Side-chain swaps in a minibinder against a RelE/ParE family toxin

The target was a type II toxin-antitoxin system RelE/ParE family toxin from Lactobacillaceae.

Target sequence: MIAYMLSLSMKRVQFIFDKNSDGDSDFADFLDSVPKKERTKLVSVIQKIQEVGLQEAFKMQWAAKLEDNLYEIRTRIGKEYLRGIYFHLEENQYVITHGFKKKTNKTPLKELDRGRQRRDRFMENNN

Starting binder sequence: MTEEERLERRLFILNNQYLQAAVHAQGLSPSDGGKPSPEEIAAFERVDAIYEAIRQTKAQLKQL

This is the structural model for those sequences.
């Protein structure tokens, strides 16, 4: 709680990780599941977006809109294409639902559905 | 301060250090794919150390 609030004061955009009822984060589990160089690349892009804001991130193609209030953080390292799905919560706060490695040029429908489910769940629990 | 609050504060500090270390290490990678400098090697070792500290702090929180 305190850590979350202090983080907000230092950034143009704040990403937070969606958590399951047991306190675990699907995105944190994804970061654990990938090699350390891939993890480091993805979190560096996330931090750069937090510092420069989403207007610059879209211009730089570090982020893309998938549908209404569902977006994708994008980076590449070597042959691996890494993605993080997120949505807008309020003000400068955004929530990352999960991550995955992209195998095709299109975001799989399964990952879109997962992002929608996590967003809807988050919004219901915070009402 | 409770132990949970102490560990959460530690995790906040470590996460911020991790994000800054990750940006720094990525900024040292050569654009042409050349050999990593001693500075780049040390930067990635620091990233790894912070990540391990985060993992250990999360494990301690789960034990509460």

Nothing was measured in the laboratory; all structures and effects on binding are a model's predictions.

1. Carrying F12->Y, the binder was predicted to bind better than the starting design. F12, in its first helix, had rested against target A3 and S7, whereas the more polar tyrosine made no lasting contact with the target. The contacts therefore did not explain the gain. This candidate became the reference, the best design so far and the base for further swaps.

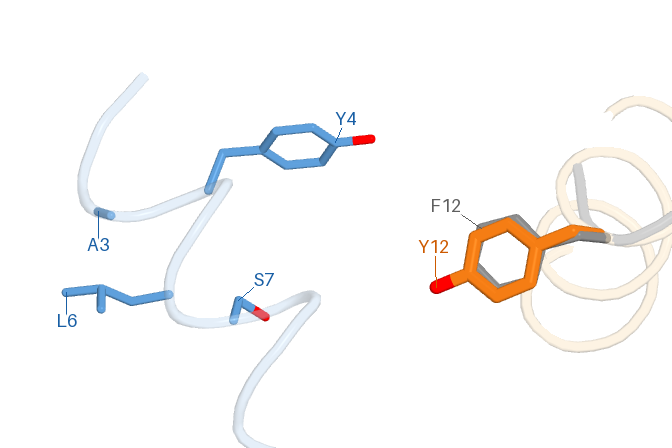
F12->Y near target A3, Y4, L6 and S7, with the old side chain in gray, the new one in orange and target residues in blue. Only one of the repeated predictions is pictured each time, with dashes for its possible hydrogen bonds; some don't hold up in repeat predictions, and the text doesn't count them.

2. For Y51->I, predicted binding deteriorated sharply relative to the reference. Y51, in the binder's second helix, had hydrogen-bonded to target D32 and lain against target R39; with isoleucine, the binder could not be placed reliably. Isoleucine has neither a hydroxyl nor a flat ring, so it probably could not take over these roles. Y51 was kept.

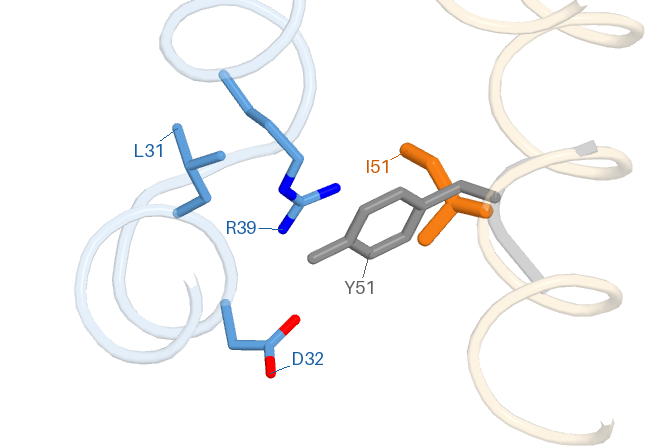
Y51->I laid onto the reference pose, with target L31, D32 and R39.

3. Once D48->P was introduced, the modelled interaction weakened greatly. D48, in the binder's second helix, had packed against target K36 and formed a salt bridge with it. The proline candidate gave no dependable complex and was dropped. Proline removes the charge and also tends to disrupt helices, and either effect could account for the loss.

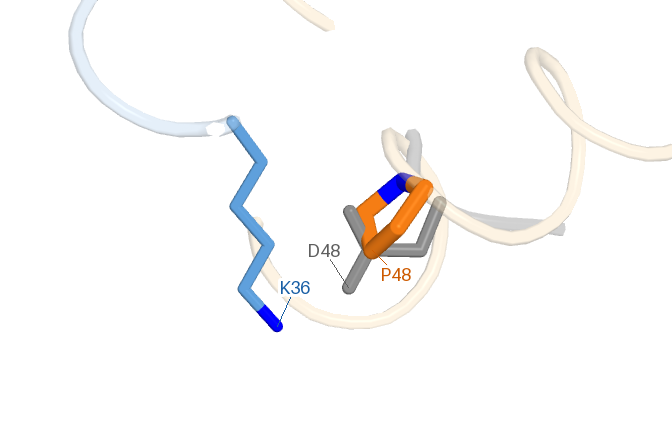
D48->P laid onto the reference pose, with target K36.

4. In terms of predicted binding, F44->L was a large step backward. In the reference, F44 of the second helix lay against target K37 and T40, but with leucine the binder's placement was uncertain. Since leucine is also hydrophobic, the size or flat face of the ring probably mattered. F44 stayed.

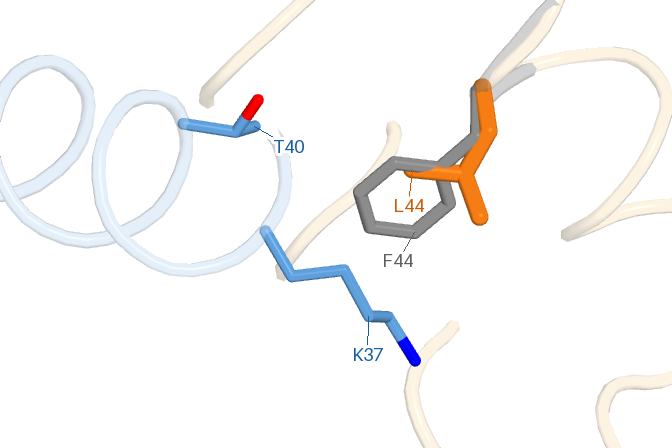
F44->L laid onto the reference pose, with target K37 and T40.

5. With S29->E, the binder was computed to bind better than the reference. S29, in the loop between the binder's helices, had no consistent partner on the target, while glutamate formed a salt bridge with target K37. Its greater reach and negative charge plausibly suited this lysine-rich stretch of the target. The swap was carried forward.

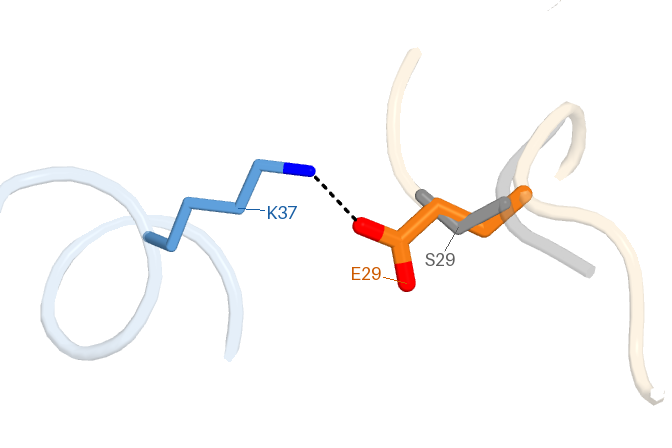
S29->E, shown with target K37.

6. For A22->L, computed binding fell far below that of the reference. The methyl group of A22, in the binder's first helix, had sat against target S44, and no trustworthy arrangement emerged with leucine. The larger side chain may not have fitted where the two helices approached each other. A22 was retained.

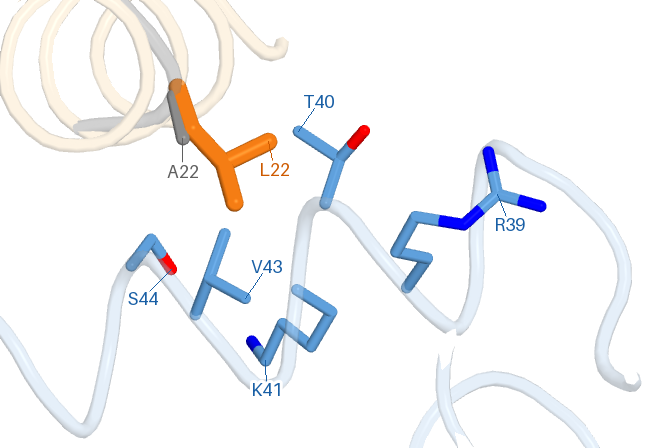
A22->L laid onto the reference pose, with target R39, T40, K41, V43 and S44.

7. After Q26->V was introduced, the predicted interaction strengthened. Valine, late in the binder's first helix, touched target K41 and S44 as glutamine had, while binder Y18 lost a contact with target R39. No new partner explained the gain, though a compact, less flexible side chain may have covered the same patch at a lower cost in mobility. This candidate became the reference, now holding Y12, V26 and E29.

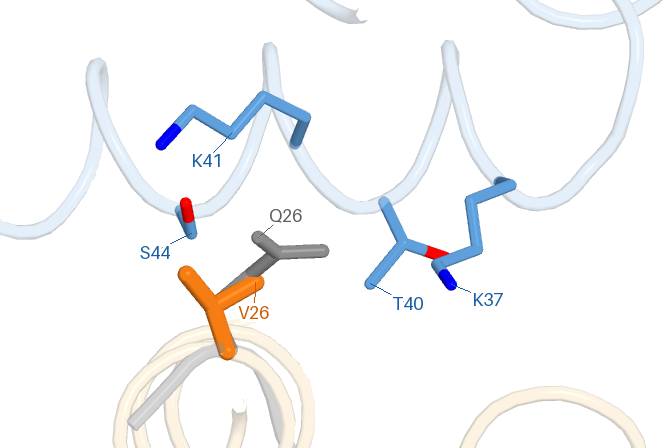
Q26->V, shown with target K37, T40, K41 and S44.

8. In modelled binding, Y51->Q was a major setback. The tyrosine had engaged target D32 and R39, whereas the glutamine candidate had no reliable position on the target and was set aside. Glutamine can donate hydrogen bonds, so this result and the one for isoleucine suggested that neither polarity nor hydrophobic bulk alone could replace tyrosine.

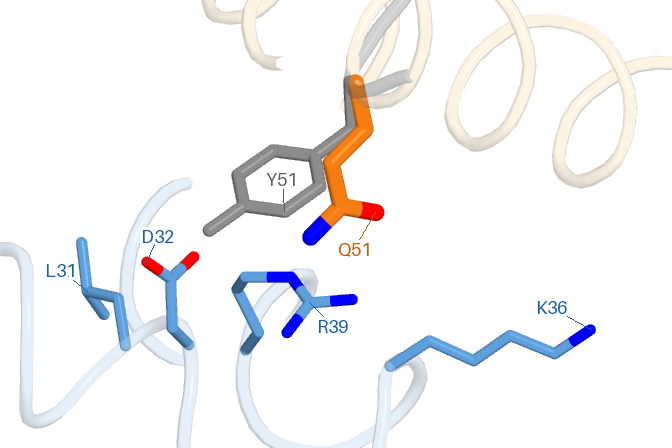
Y51->Q laid onto the reference pose, with target L31, D32, K36 and R39.

9. Carrying V23->T, the binder was expected to bind far worse than the reference. V23, in its first helix, had nestled against target S44, Q47 and K48. Threonine only grazed them, and binder A22 also lost its contact with target S44. Because threonine has nearly the shape of valine, with a hydroxyl in place of a methyl, the site appeared to need a nonpolar surface. V23 was kept.

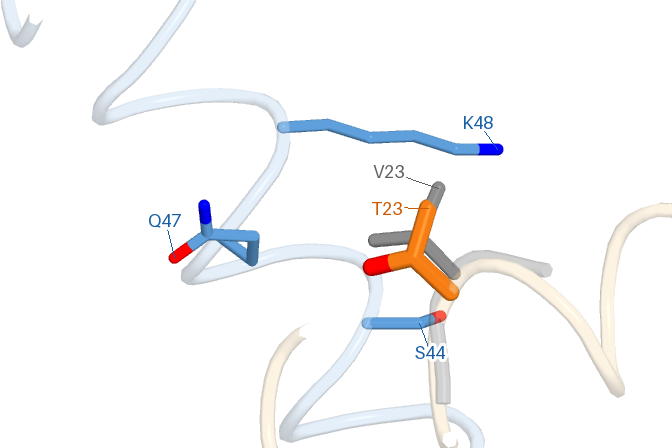
V23->T, shown with target S44, Q47 and K48.

10. For Y18->R, predicted binding declined steeply. Y18, in the binder's first helix, had leaned on target V43, and the arginine candidate yielded no credible complex. A positive charge was probably a poor match for that nonpolar residue and for target R39 nearby. The reference stood.

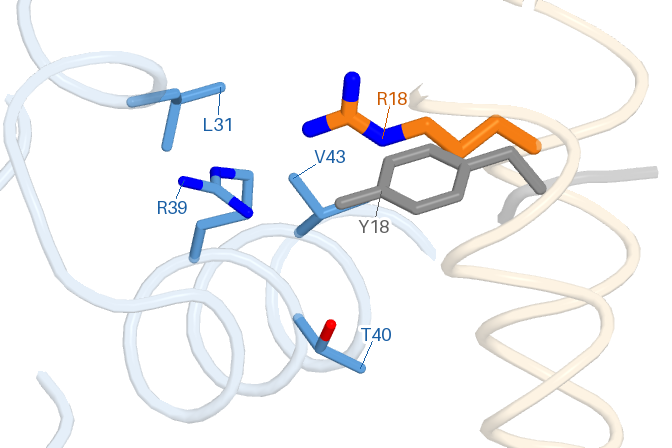
Y18->R, shown with target L31, R39, T40 and V43.

11. Once Y18->W was in place, the computed interaction became much weaker. Tryptophan kept the contact with target V43 and added one with target R39. Elsewhere, binder Y12 reached target L6, and binder L19 reached target V43. These added contacts did not explain the loss, although the larger ring system may have fitted awkwardly. The swap was not retained.

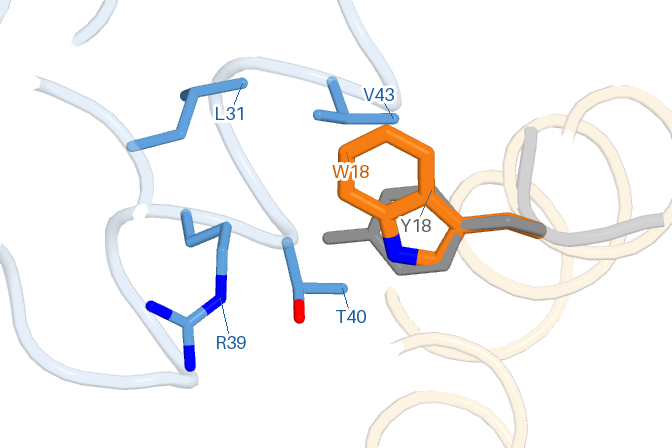
Y18->W, shown with target L31, R39, T40 and V43.

12. In terms of expected binding, V26->H was a long step back from the reference. Valine had rested on target K41 and S44, but histidine left the binding geometry unresolved. The polar glutamine had been tolerated here, so the rigid, bulky ring seemed a likelier cause than polarity alone. V26 remained.

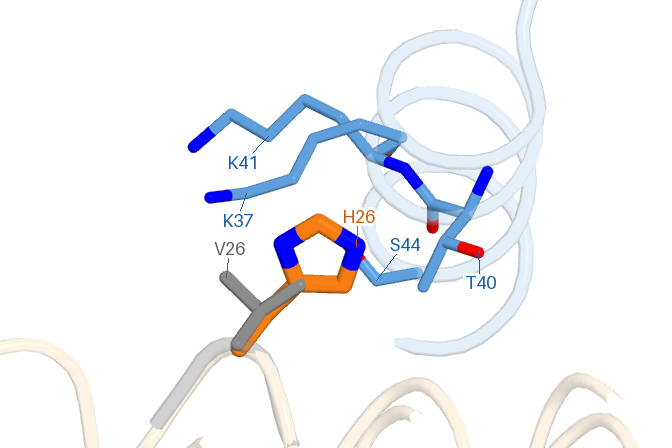
V26->H laid onto the reference pose, with target K37, T40, K41 and S44.

13. Bearing A22->V, the binder was predicted to bind worse than the reference. Valine touched target T40 and V43 as well as S44, alanine's only partner. However, binder V26 lost its contact with target K41, and binder V47 lost its contact with target T40. The extra bulk may have held the neighboring surfaces apart, and alanine was again kept.

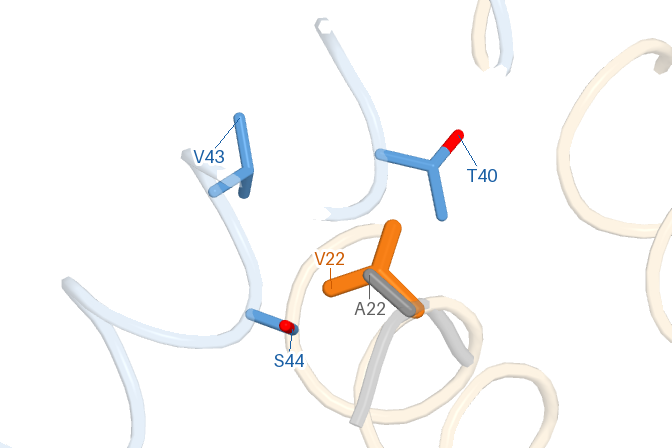
A22->V, shown with target T40, V43 and S44.

14. For Y18->N, modelled binding deteriorated severely. Tyrosine had covered target V43, whereas the asparagine candidate could not be positioned with any certainty. A short polar amide probably lacked the reach and nonpolar area of the ring. The swap was discarded.

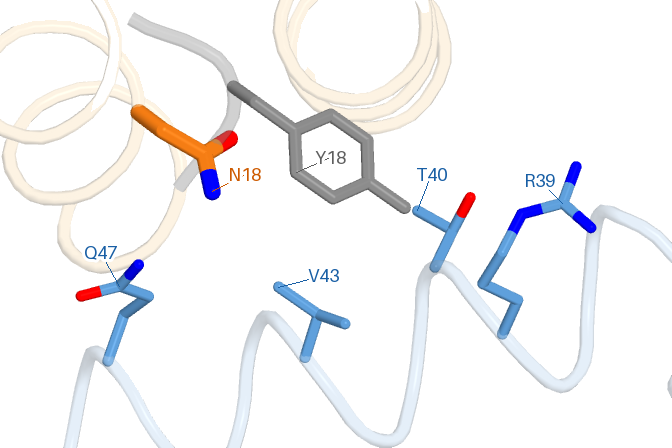
Y18->N, shown with target R39, T40, V43 and Q47.

15. When Y51->R was introduced, the predicted interaction weakened drastically, and the binder sat differently on the target. Arginine replaced the hydrogen bond to target D32 with a salt bridge, but it also brought a positive charge close to target R39, against which tyrosine had packed. Repulsion may have outweighed the new pairing, though the altered pose made the cause hard to isolate. Y51 stayed.

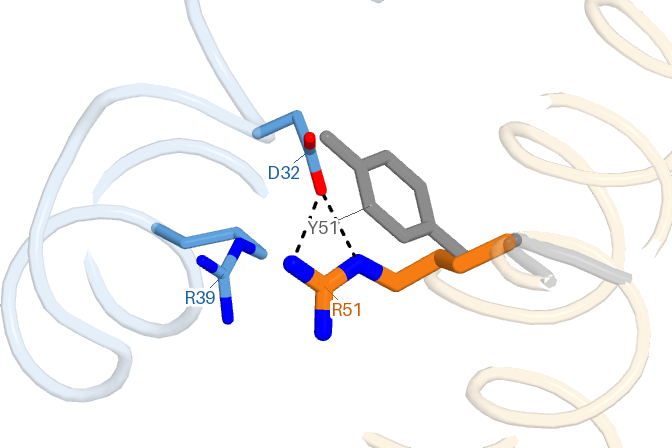
Y51->R with target D32 and R39, the reference binder laid onto the candidate's pose.

16. In computed binding, Y18->D was a large loss relative to the reference. No dependable complex was obtained once aspartate replaced the ring that had met target V43. A negative charge thus fared as poorly as a positive one, despite target R39 nearby, which again suggested that the fit of the ring mattered. Y18 was retained.

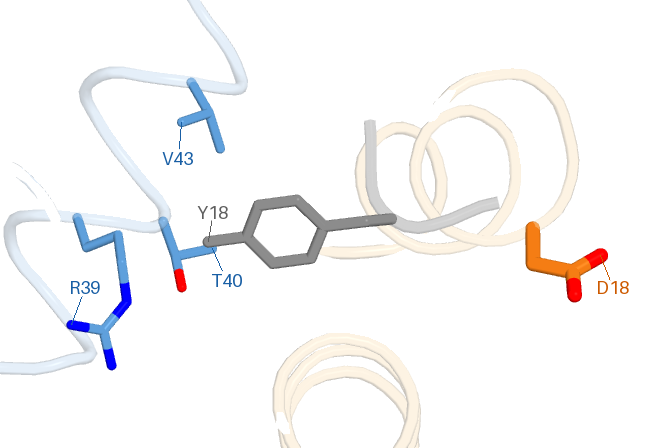
Y18->D laid onto the reference pose, with target R39, T40 and V43.

17. Carrying L19->T, the binder was modelled as binding much worse than the reference. L19, in its first helix, had lain against target Q47; with threonine, the binder adopted another pose, in which this position met target E51. The shorter, more polar residue, which also favors helices less, may have been unable to maintain the original packing. L19 was kept.

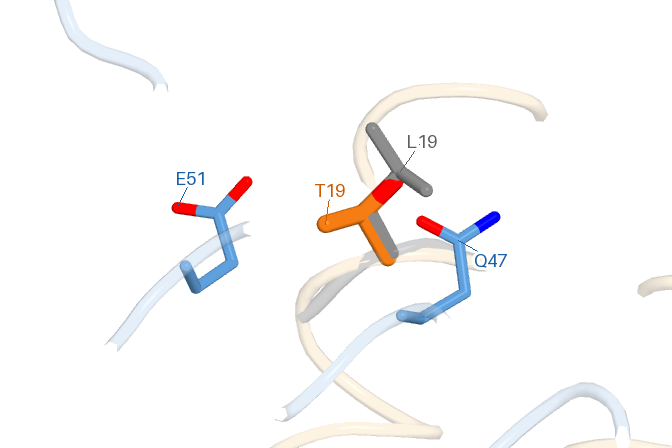
L19->T with target Q47 and E51, the reference binder laid onto the candidate's pose.

18. For A22->L, now made in the reference containing V26, predicted binding again dropped sharply. Alanine had still been in contact with target S44, and leucine once more left the binder without a reliable placement. The smaller residue at binder position 26 had apparently made no room for it, and the swap was dropped.

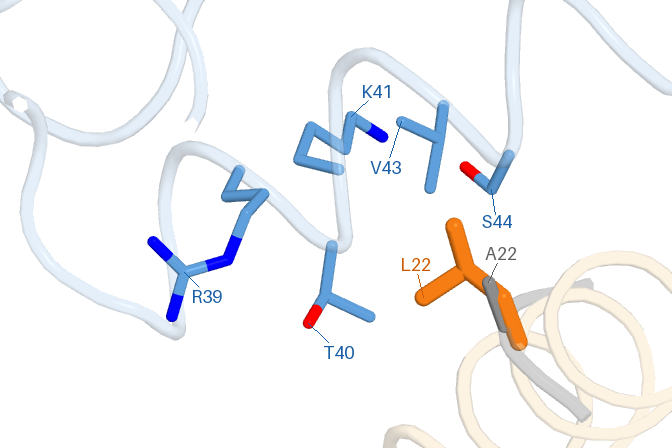
A22->L laid onto the reference pose, with target R39, T40, K41, V43 and S44.

19. Once V47->A was introduced, the predicted strength of the interaction stayed about the same. V47, in the binder's second helix, had packed against target T40, which alanine hardly reached. Meanwhile, binder A22 gained contacts with target T40 and V43, and binder E29 gained a salt bridge with target K41. These may have offset the lost packing. The reference kept V47.

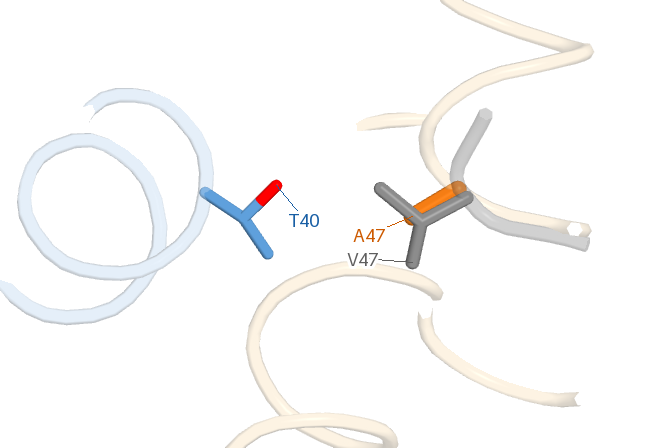
V47->A, shown with target T40.

The best design overall was candidate 7, which combined F12->Y, S29->E and Q26->V. It was predicted to bind far better than the starting design, and its interface was modelled with confidence.

Final binder sequence: MTEEERLERRLYILNNQYLQAAVHAVGLEPSDGGKPSPEEIAAFERVDAIYEAIRQTKAQLKQL

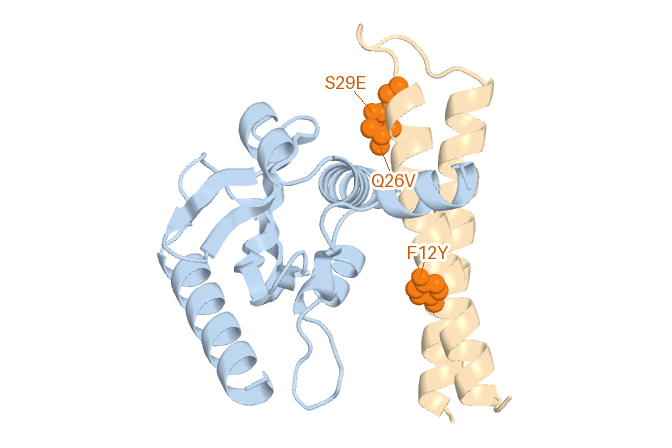
The final complex, with the target in pale blue, the binder in pale orange and the side chains that differ from the start as orange spheres.

Against this target, the predictions favored closely fitted, largely nonpolar side chains along the target helix from T40 to K48. In the binder's first helix, these were tyrosine at 18 against target V43, leucine at 19 against target Q47, a small alanine at 22 against target S44, and valines at 23 and 26 around that same serine. In the second helix, they favored an aromatic F44 over target K37 and T40, and Y51, which both hydrogen-bonded to target D32 and packed against target R39. Binder position 47 accepted valine or alanine, and position 12 did better with tyrosine despite having no stable target contact.

Complementary charges surrounded this packing. Binder E29 paired with target K37, and binder D48 with target K36. Binder R55 and K62, neither of which was varied, paired with target D32 and D24, respectively. The predictions disfavored added bulk at binder position 22, threonine at 19 or 23, histidine at 26, leucine at 44, proline at 48 and every replacement tried for Y18 or Y51, even those that added contacts or a salt bridge.